# Designing a nanobody against a DUF4178 domain-containing protein

The target is a DUF4178 domain-containing protein from Cyanophyceae, possibly just one domain of it.

Target sequence: MHLFIFIQINAFTSFLQSDKNMVLEQKRGIESIDLNQTFVFVKAPIETVASAFVRVRQAERWEQDVYDREIVTTGQGFIVFQFQEQTWTSIYNFGFVPGCTPLDKKDTQTLSSLLQTRTVYYRVSDTGGYIGYELYENGNFIETLDFEEDISFYFQSQNRQLQREDMGSVYGFIYDFMVEQDIYIPAIRRVENQQGYVRLLGPELENLERSDFERIDYLTLG

Starting nanobody, numbered sequentially along the chain: EVQLVESGGGLVQAGDSLRLSCTASGRSLGTEIVAWFRQAPGKEREFVSVIHQLAGSIDYADSVRGRFSISADSAKNTVYLQMNSLKPEDTAVYYCAVGETPRKALRRQPEKYNHWGQGTQVTVSS

In silico complex, binder last:
Amino acid sequence: MHLFIFIQINAFTSFLQSDKNMVLEQKRGIESIDLNQTFVFVKAPIETVASAFVRVRQAERWEQDVYDREIVTTGQGFIVFQFQEQTWTSIYNFGFVPGCTPLDKKDTQTLSSLLQTRTVYYRVSDTGGYIGYELYENGNFIETLDFEEDISFYFQSQNRQLQREDMGSVYGFIYDFMVEQDIYIPAIRRVENQQGYVRLLGPELENLERSDFERIDYLTLG
Amino acid sequence: EVQLVESGGGLVQAGDSLRLSCTASGRSLGTEIVAWFRQAPGKEREFVSVIHQLAGSIDYADSVRGRFSISADSAKNTVYLQMNSLKPEDTAVYYCAVGETPRKALRRQPEKYNHWGQGTQVTVSS
């Protein structure tokens, strides 16, 4: 992107664009793998993604465009959000309800088909010992890497064939994949000492502000 | 093909400091789990410290906590081990290693690391 050069207005405009570019450059790839997280990324505006996902999961409650507020939940829910200046919308799974399916590859493929766009499933577990992703486009499977330590390594792609020895470390490969897609994966953590509370920005993410997001929605299942 | 080269070892007196370096070629250390291990004569290789830069994760063995500090310089593709208040018990060959275990609790285990440097000798005299 070219920096715009104008006489006096350019100084102010350049400062604002430079500030946004610094934020985007600092927020790339995967923030942490020392946790348990599942995301679905959808290359579409948040309004479209949230509406589609409400239908896919038959959400009981949909809070649109929320601000810096904690959500108290006793059921399974999802945070849907989009960062400023980014084309991907993220879906994050919080809470637990016995018998309810967490975010999965079926959600990811269904959204890709419904919205005719690119979607990515991502999961990491530092207790279960796995990390992986799966890419869909227009409802079609494109690529997956699935690593479960001491169990399996699996890579399949419609667009490229790679040998294990050509891929480097699993974490490094997945990190590079997310960077190539322009996907940033934040580390979302529960608020300590309060059961059922979820805060989008925890102490480990103090460099994220509500102003970094275009929009944040909460979806809750019954 | 990752290659790891340690440097900075030497002979020092108790109470001195040393800084070890681990420089990689063929792969960026910024996205790797990078650890220091050491092996004293007649003993098994033991964990010293580990860093995972992008996760912001650092751990130390209890025997070195407060005295040793691990850090990284991504521009130089190098991980450092600053060793202060050295004791004769710190005498060992120090190895850097890279691994990829998603299980944070297992990062102290040498079998979870698949590439190793050749080692650098640290000798601490009384």

Every structure and outcome here is predicted, and nothing rests on a binding measurement.

## CDR1 and CDR2 at target Ser169 and Tyr175

The first trial, Glu32Val/Leu54Lys, makes the nanobody a far poorer predicted binder than the starting design. Originally, Glu32 in CDR1 hydrogen-bonds to target Ser169, and Leu54 in CDR2 rests against target Tyr175. Valine cannot make that bond, and lysine brings charge to a nonpolar contact. The variant has no reliable pose, and either mutation could be responsible.

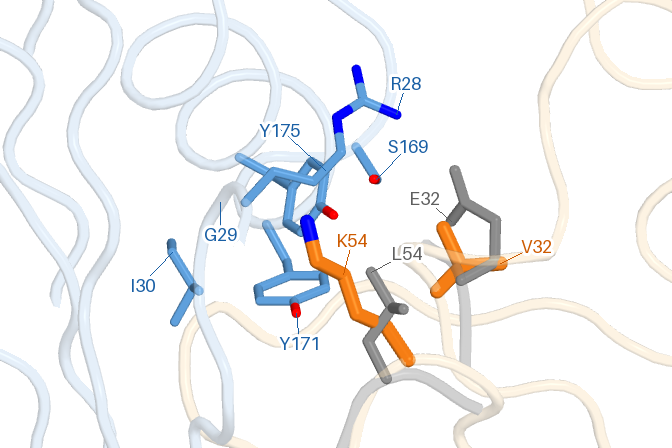
Glu32Val/Leu54Lys overlaid on the earlier pose near target Ser169 and Tyr175, with old side chains gray, new ones orange and target residues blue. In every panel, a dashed line is a polar contact in that particular model; only those that persist from model to model count as bonds in the text.

Leu54Asn alone gives a poorer predicted binder. Asparagine is close to leucine in size but polar, and it only grazes target Ile30, Glu31 and Tyr175. This patch probably prefers a hydrophobic partner.

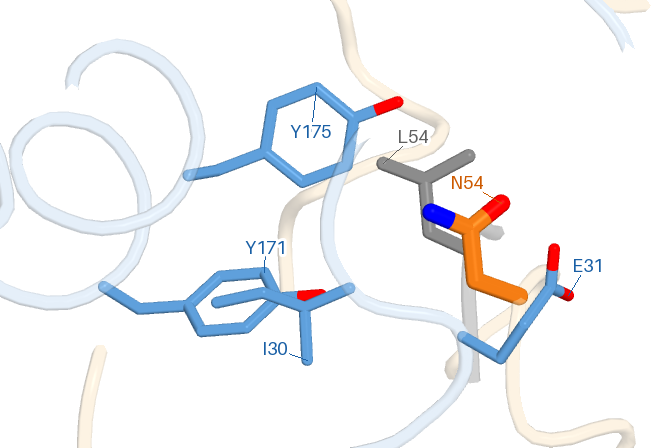
Leu54Asn beside target Ile30, Glu31 and Tyr175.

## CDR3 at target Glu149 and Asp150

With Arg103Pro, the design is a much poorer predicted binder. The arginine lies against target Gly129 and forms salt bridges with Glu149 and Asp150. Proline removes the charge and constrains the backbone, either of which might explain why no convincing complex emerges.

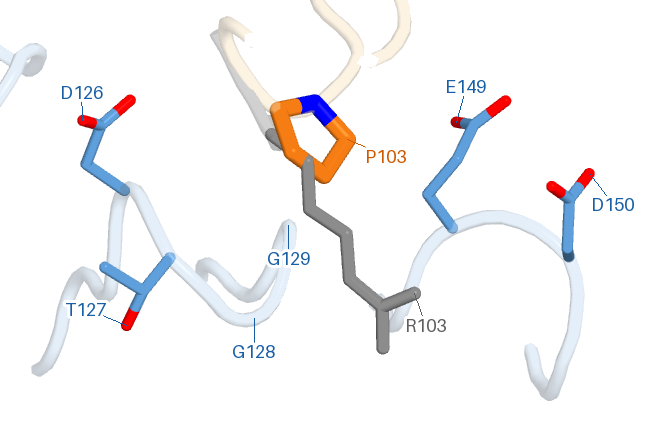
Arg103Pro with target Gly129, Glu149 and Asp150.

Thr101Lys also yields a far poorer predicted binder. Threonine hydrogen-bonds to target Glu149, and although lysine would complement that acid, the variant cannot be placed reliably. The likely difficulty is fitting a long side chain where a short one sat.

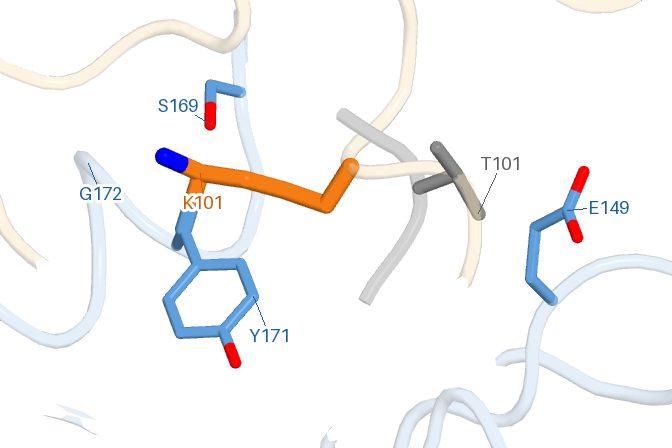
Thr101Lys near target Glu149 and Tyr171.

## CDR2 and CDR3 at target Asp34, Arg164 and Phe147

The CDR2 pair Leu54Val/Ser57Arg produces a much poorer predicted binder. Valine has less reach toward target Tyr175, while arginine replaces a small hydroxyl bonded to target Asp34. It could in principle pair with that aspartate, but there is no dependable pose to show what either mutation does.

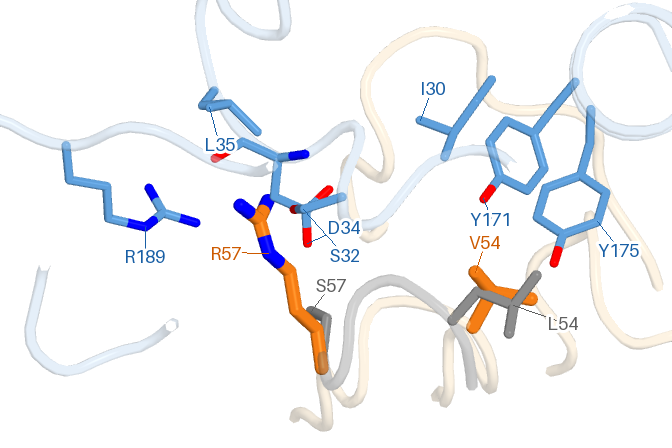
Leu54Val/Ser57Arg overlaid on the earlier pose, with target Asp34 and Tyr175.

Ser57Gln/Glu100Asp is likewise a far poorer predicted binder. Glu100 in CDR3 forms a salt bridge with target Arg164 and a hydrogen bond to the Val170 backbone. Aspartate keeps the charge but may fall short, and glutamine may be too long to reproduce serine's bond to target Asp34. The pose becomes uncertain.

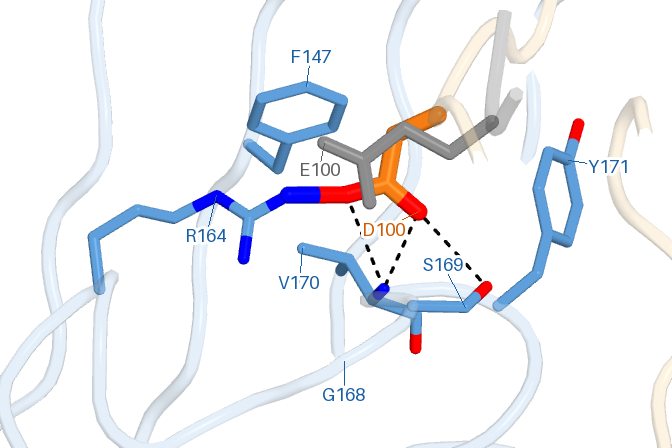
Glu100Asp beside target Arg164 and Val170.

Pro102Val, in CDR3, gives a better predicted binder and becomes the best design so far. Proline sits against target Gly129, Phe147 and Glu149. Valine keeps the first two contacts and adds target Tyr130, while the backbones of binder Val102 and Arg103 now hydrogen-bond to target Glu149. Unlike proline, valine has a backbone NH to donate, which plausibly helps while preserving nonpolar packing. Subsequent trials carry Val102.

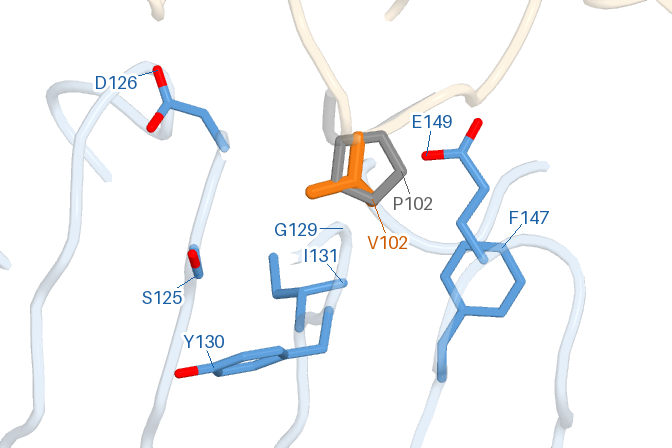
Pro102Val among target Gly129, Tyr130, Phe147 and Glu149.

## The charged and polar contacts of CDR3 and CDR1

Adding Leu106Phe/Arg107Gly makes a much poorer predicted binder. In CDR3, Leu106 only brushes target Glu149, whereas Arg107 forms a salt bridge with target Asp34. Lost charge, a looser backbone or added aromatic bulk could each account for the lack of a well-defined pose.

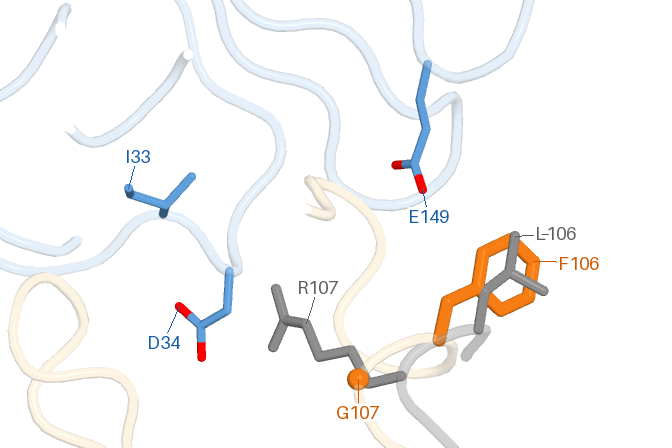
Leu106Phe/Arg107Gly near target Ile33, Asp34 and Glu149.

Lys112Ser leaves a poorer predicted binder. This CDR3 lysine pairs with target Glu149 and Asp150, but serine makes no lasting contact. The nanobody shifts, moving its Thr31 from target Tyr175 to Gly172, which suggests that the salt bridges help set its orientation.

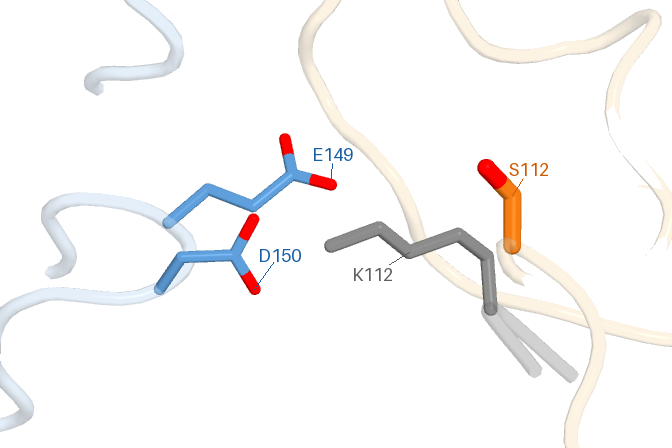
Lys112Ser with target Glu149 and Asp150.

Arg27Leu/Glu100Arg results in a far poorer predicted binder. Arg27 in CDR1 touches target Gly168, and Glu100 engages target Arg164, Ser169 and the Val170 backbone. The variant finds no reliable placement. Repulsion between the new Arg100 and target Arg164 is a reasonable suspect, though the leucine may contribute.

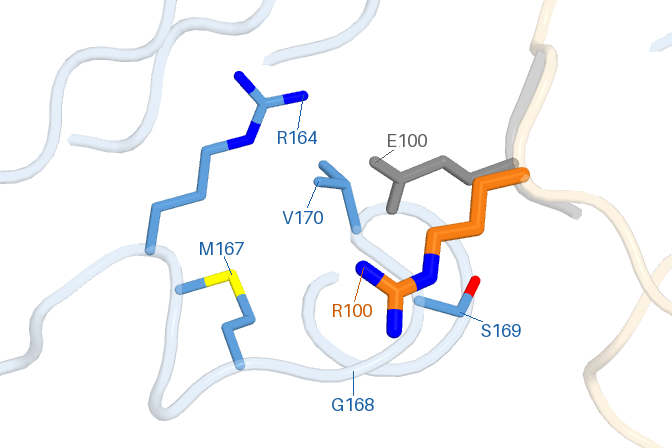
Glu100Arg near target Arg164, Ser169 and Val170.

Thr31Ser/Thr101Asp, too, is a much poorer predicted binder. In the best design so far, Thr31 of CDR1 lies against target Tyr171 and Tyr175, and Thr101 bonds to target Glu149. Serine removes a methyl group from the aromatic contact, and aspartate sets one acid beside another. Both could contribute to the loss of a clear pose.

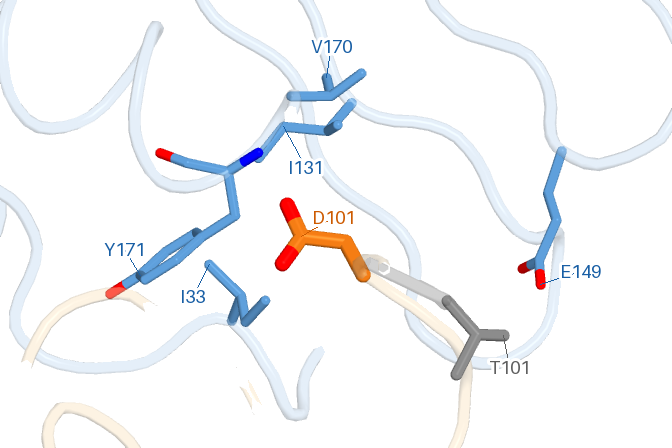
Thr101Asp overlaid on the earlier pose, beside target Glu149 and Tyr171.

Thr101Ser is neither a better nor a poorer predicted binder, so threonine stays. Serine retains the hydrogen bond to target Glu149. Together with the lysine and aspartate trials, this suggests that a small hydroxyl side chain is what counts, with the methyl dispensable.

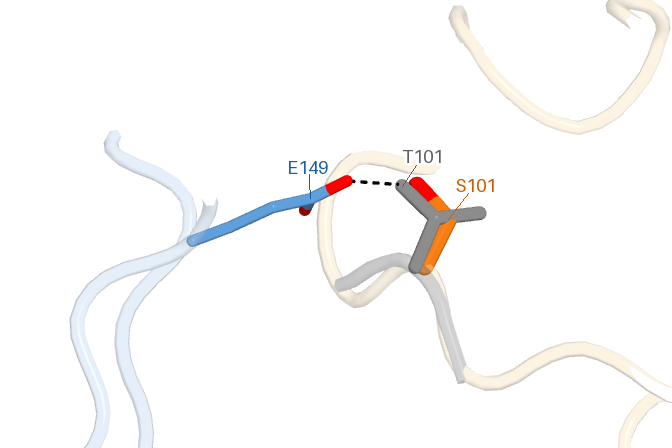
Thr101Ser beside target Glu149.

Arg27His gives a comparable predicted binder and is not carried forward. Histidine still touches target Gly168, so this contact apparently does not need arginine. Elsewhere, binder Ile33 gains packing against target Tyr171, while binder Glu32 loses its bond to target Ser169.

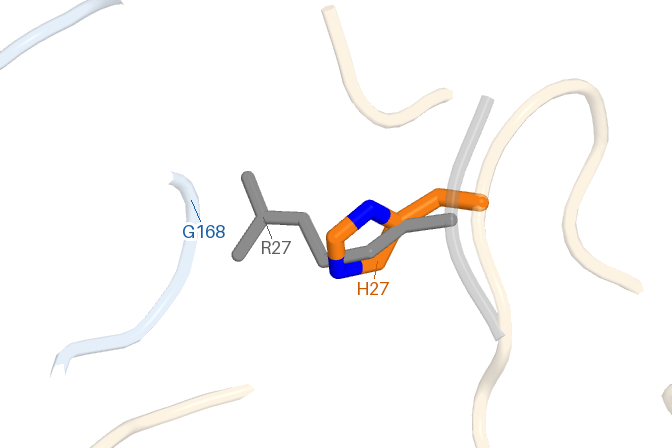
Arg27His at target Gly168, with the old binder overlaid on the new pose.

## Around target Tyr171 and Tyr175

Leu54Trp/Lys112Glu makes a far poorer predicted binder. Tryptophan is much bulkier than the leucine against target Tyr175, and glutamate reverses the charge facing target Glu149 and Asp150. Crowding and repulsion are both plausible, but the complex is too uncertain to interpret.

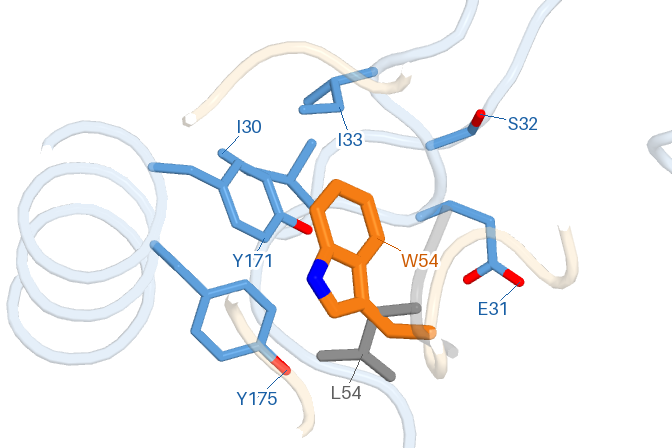
Leu54Trp overlaid on the earlier pose, near target Ile30, Tyr171 and Tyr175.

At the same positions, Leu54Val/Lys112His is again a much poorer predicted binder, with no trustworthy pose. Valine shortens the side chain facing target Tyr175, and histidine, shorter than lysine and mostly neutral, is unlikely to sustain the salt bridges. Their separate costs are unknown.

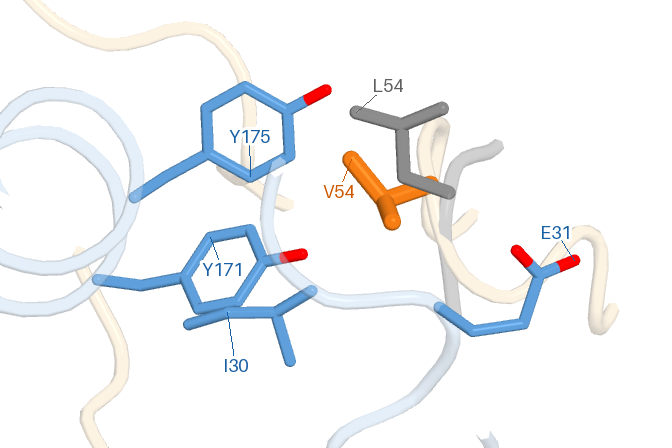
Leu54Val overlaid on the earlier pose, near target Ile30, Tyr171 and Tyr175.

Gly30Tyr/His52Phe yields a better predicted binder, and both mutations join Val102 in the best design so far. In CDR1, Gly30 has no stable contact, whereas Tyr30 lies against target Tyr175. In CDR2, His52 touches target Ile33 and Tyr171, whereas Phe52 touches Leu35 and Tyr171.

The pose adjusts: binder Leu54 reaches target Ile30, Ala55 meets target Leu35, and Thr31 trades target Tyr171 for Gly172. Binder Ser57 and Lys104 let go of target Asp34. Broader hydrophobic packing probably outweighs those losses, though neither mutation can be credited alone.

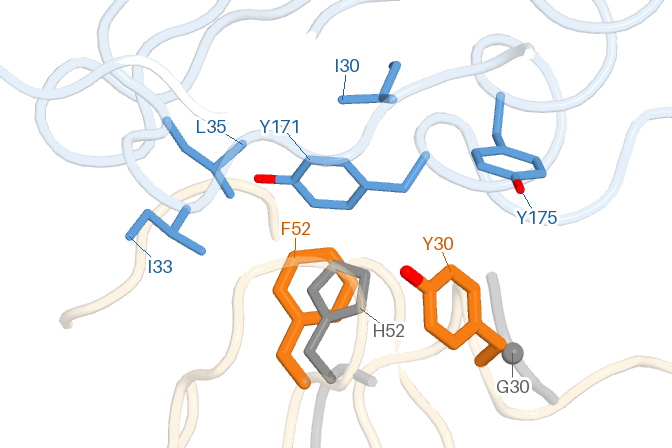
Gly30Tyr/His52Phe with target Ile33, Leu35, Tyr171 and Tyr175.

Phe52Lys turns that design into a poorer predicted binder. Lysine contacts target Ile33 instead of Leu35 and Tyr171. As the nanobody moves, its Ala55 leaves target Leu35 and its Arg103 loses packing against target Glu149, although Arg107 gains a salt bridge to target Asp34. This nonpolar surface seems to suit a ring better than a flexible, charged chain.

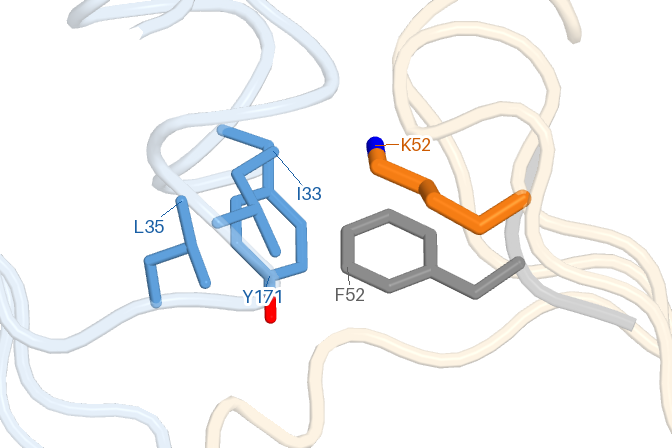
Phe52Lys beside target Ile33, Leu35 and Tyr171.

## The whole interface

The best design overall is Gly30Tyr/His52Phe/Pro102Val, a far better predicted binder than the start, with an interface modelled at moderate confidence.

Final sequence: EVQLVESGGGLVQAGDSLRLSCTASGRSLYTEIVAWFRQAPGKEREFVSVIFQLAGSIDYADSVRGRFSISADSAKNTVYLQMNSLKPEDTAVYYCAVGETVRKALRRQPEKYNHWGQGTQVTVSS

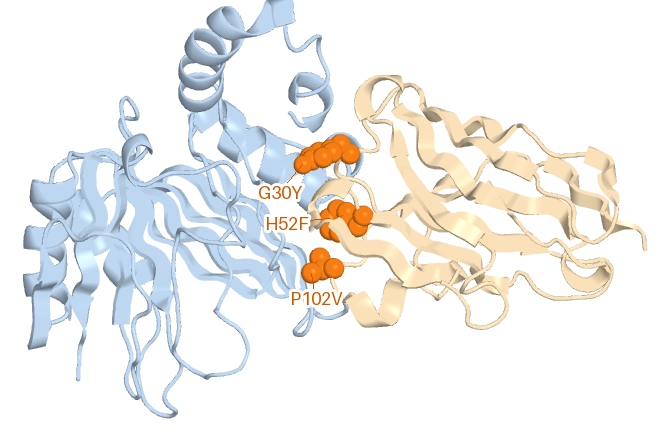
The final complex, with the target pale blue, the binder pale orange and the Gly30Tyr/His52Phe/Pro102Val side chains as orange spheres.

The predictions favor hydrophobic cover for target Ile30, Leu35, Tyr171 and Tyr175, supplied by aromatic rings at binder positions 30 and 52 and leucine at 54. In CDR3, they favor a small hydroxyl at 101 and valine at 102, which packs against target Tyr130 and Phe147 while leaving its backbone free to hydrogen-bond. They also favor complementary charges: binder Arg103 and Lys112 facing target Glu149 and Asp150 and, on less direct evidence, binder Glu100 facing target Arg164. Binder position 27 accepts arginine or histidine.

The same predictions argue against lysine at binder position 52 or 101, asparagine at 54, proline at 102 or 103, and serine at 112. Placing like charges opposite target Arg164, Glu149 or Asp150 also looks unfavorable, although those changes appear only alongside a second mutation.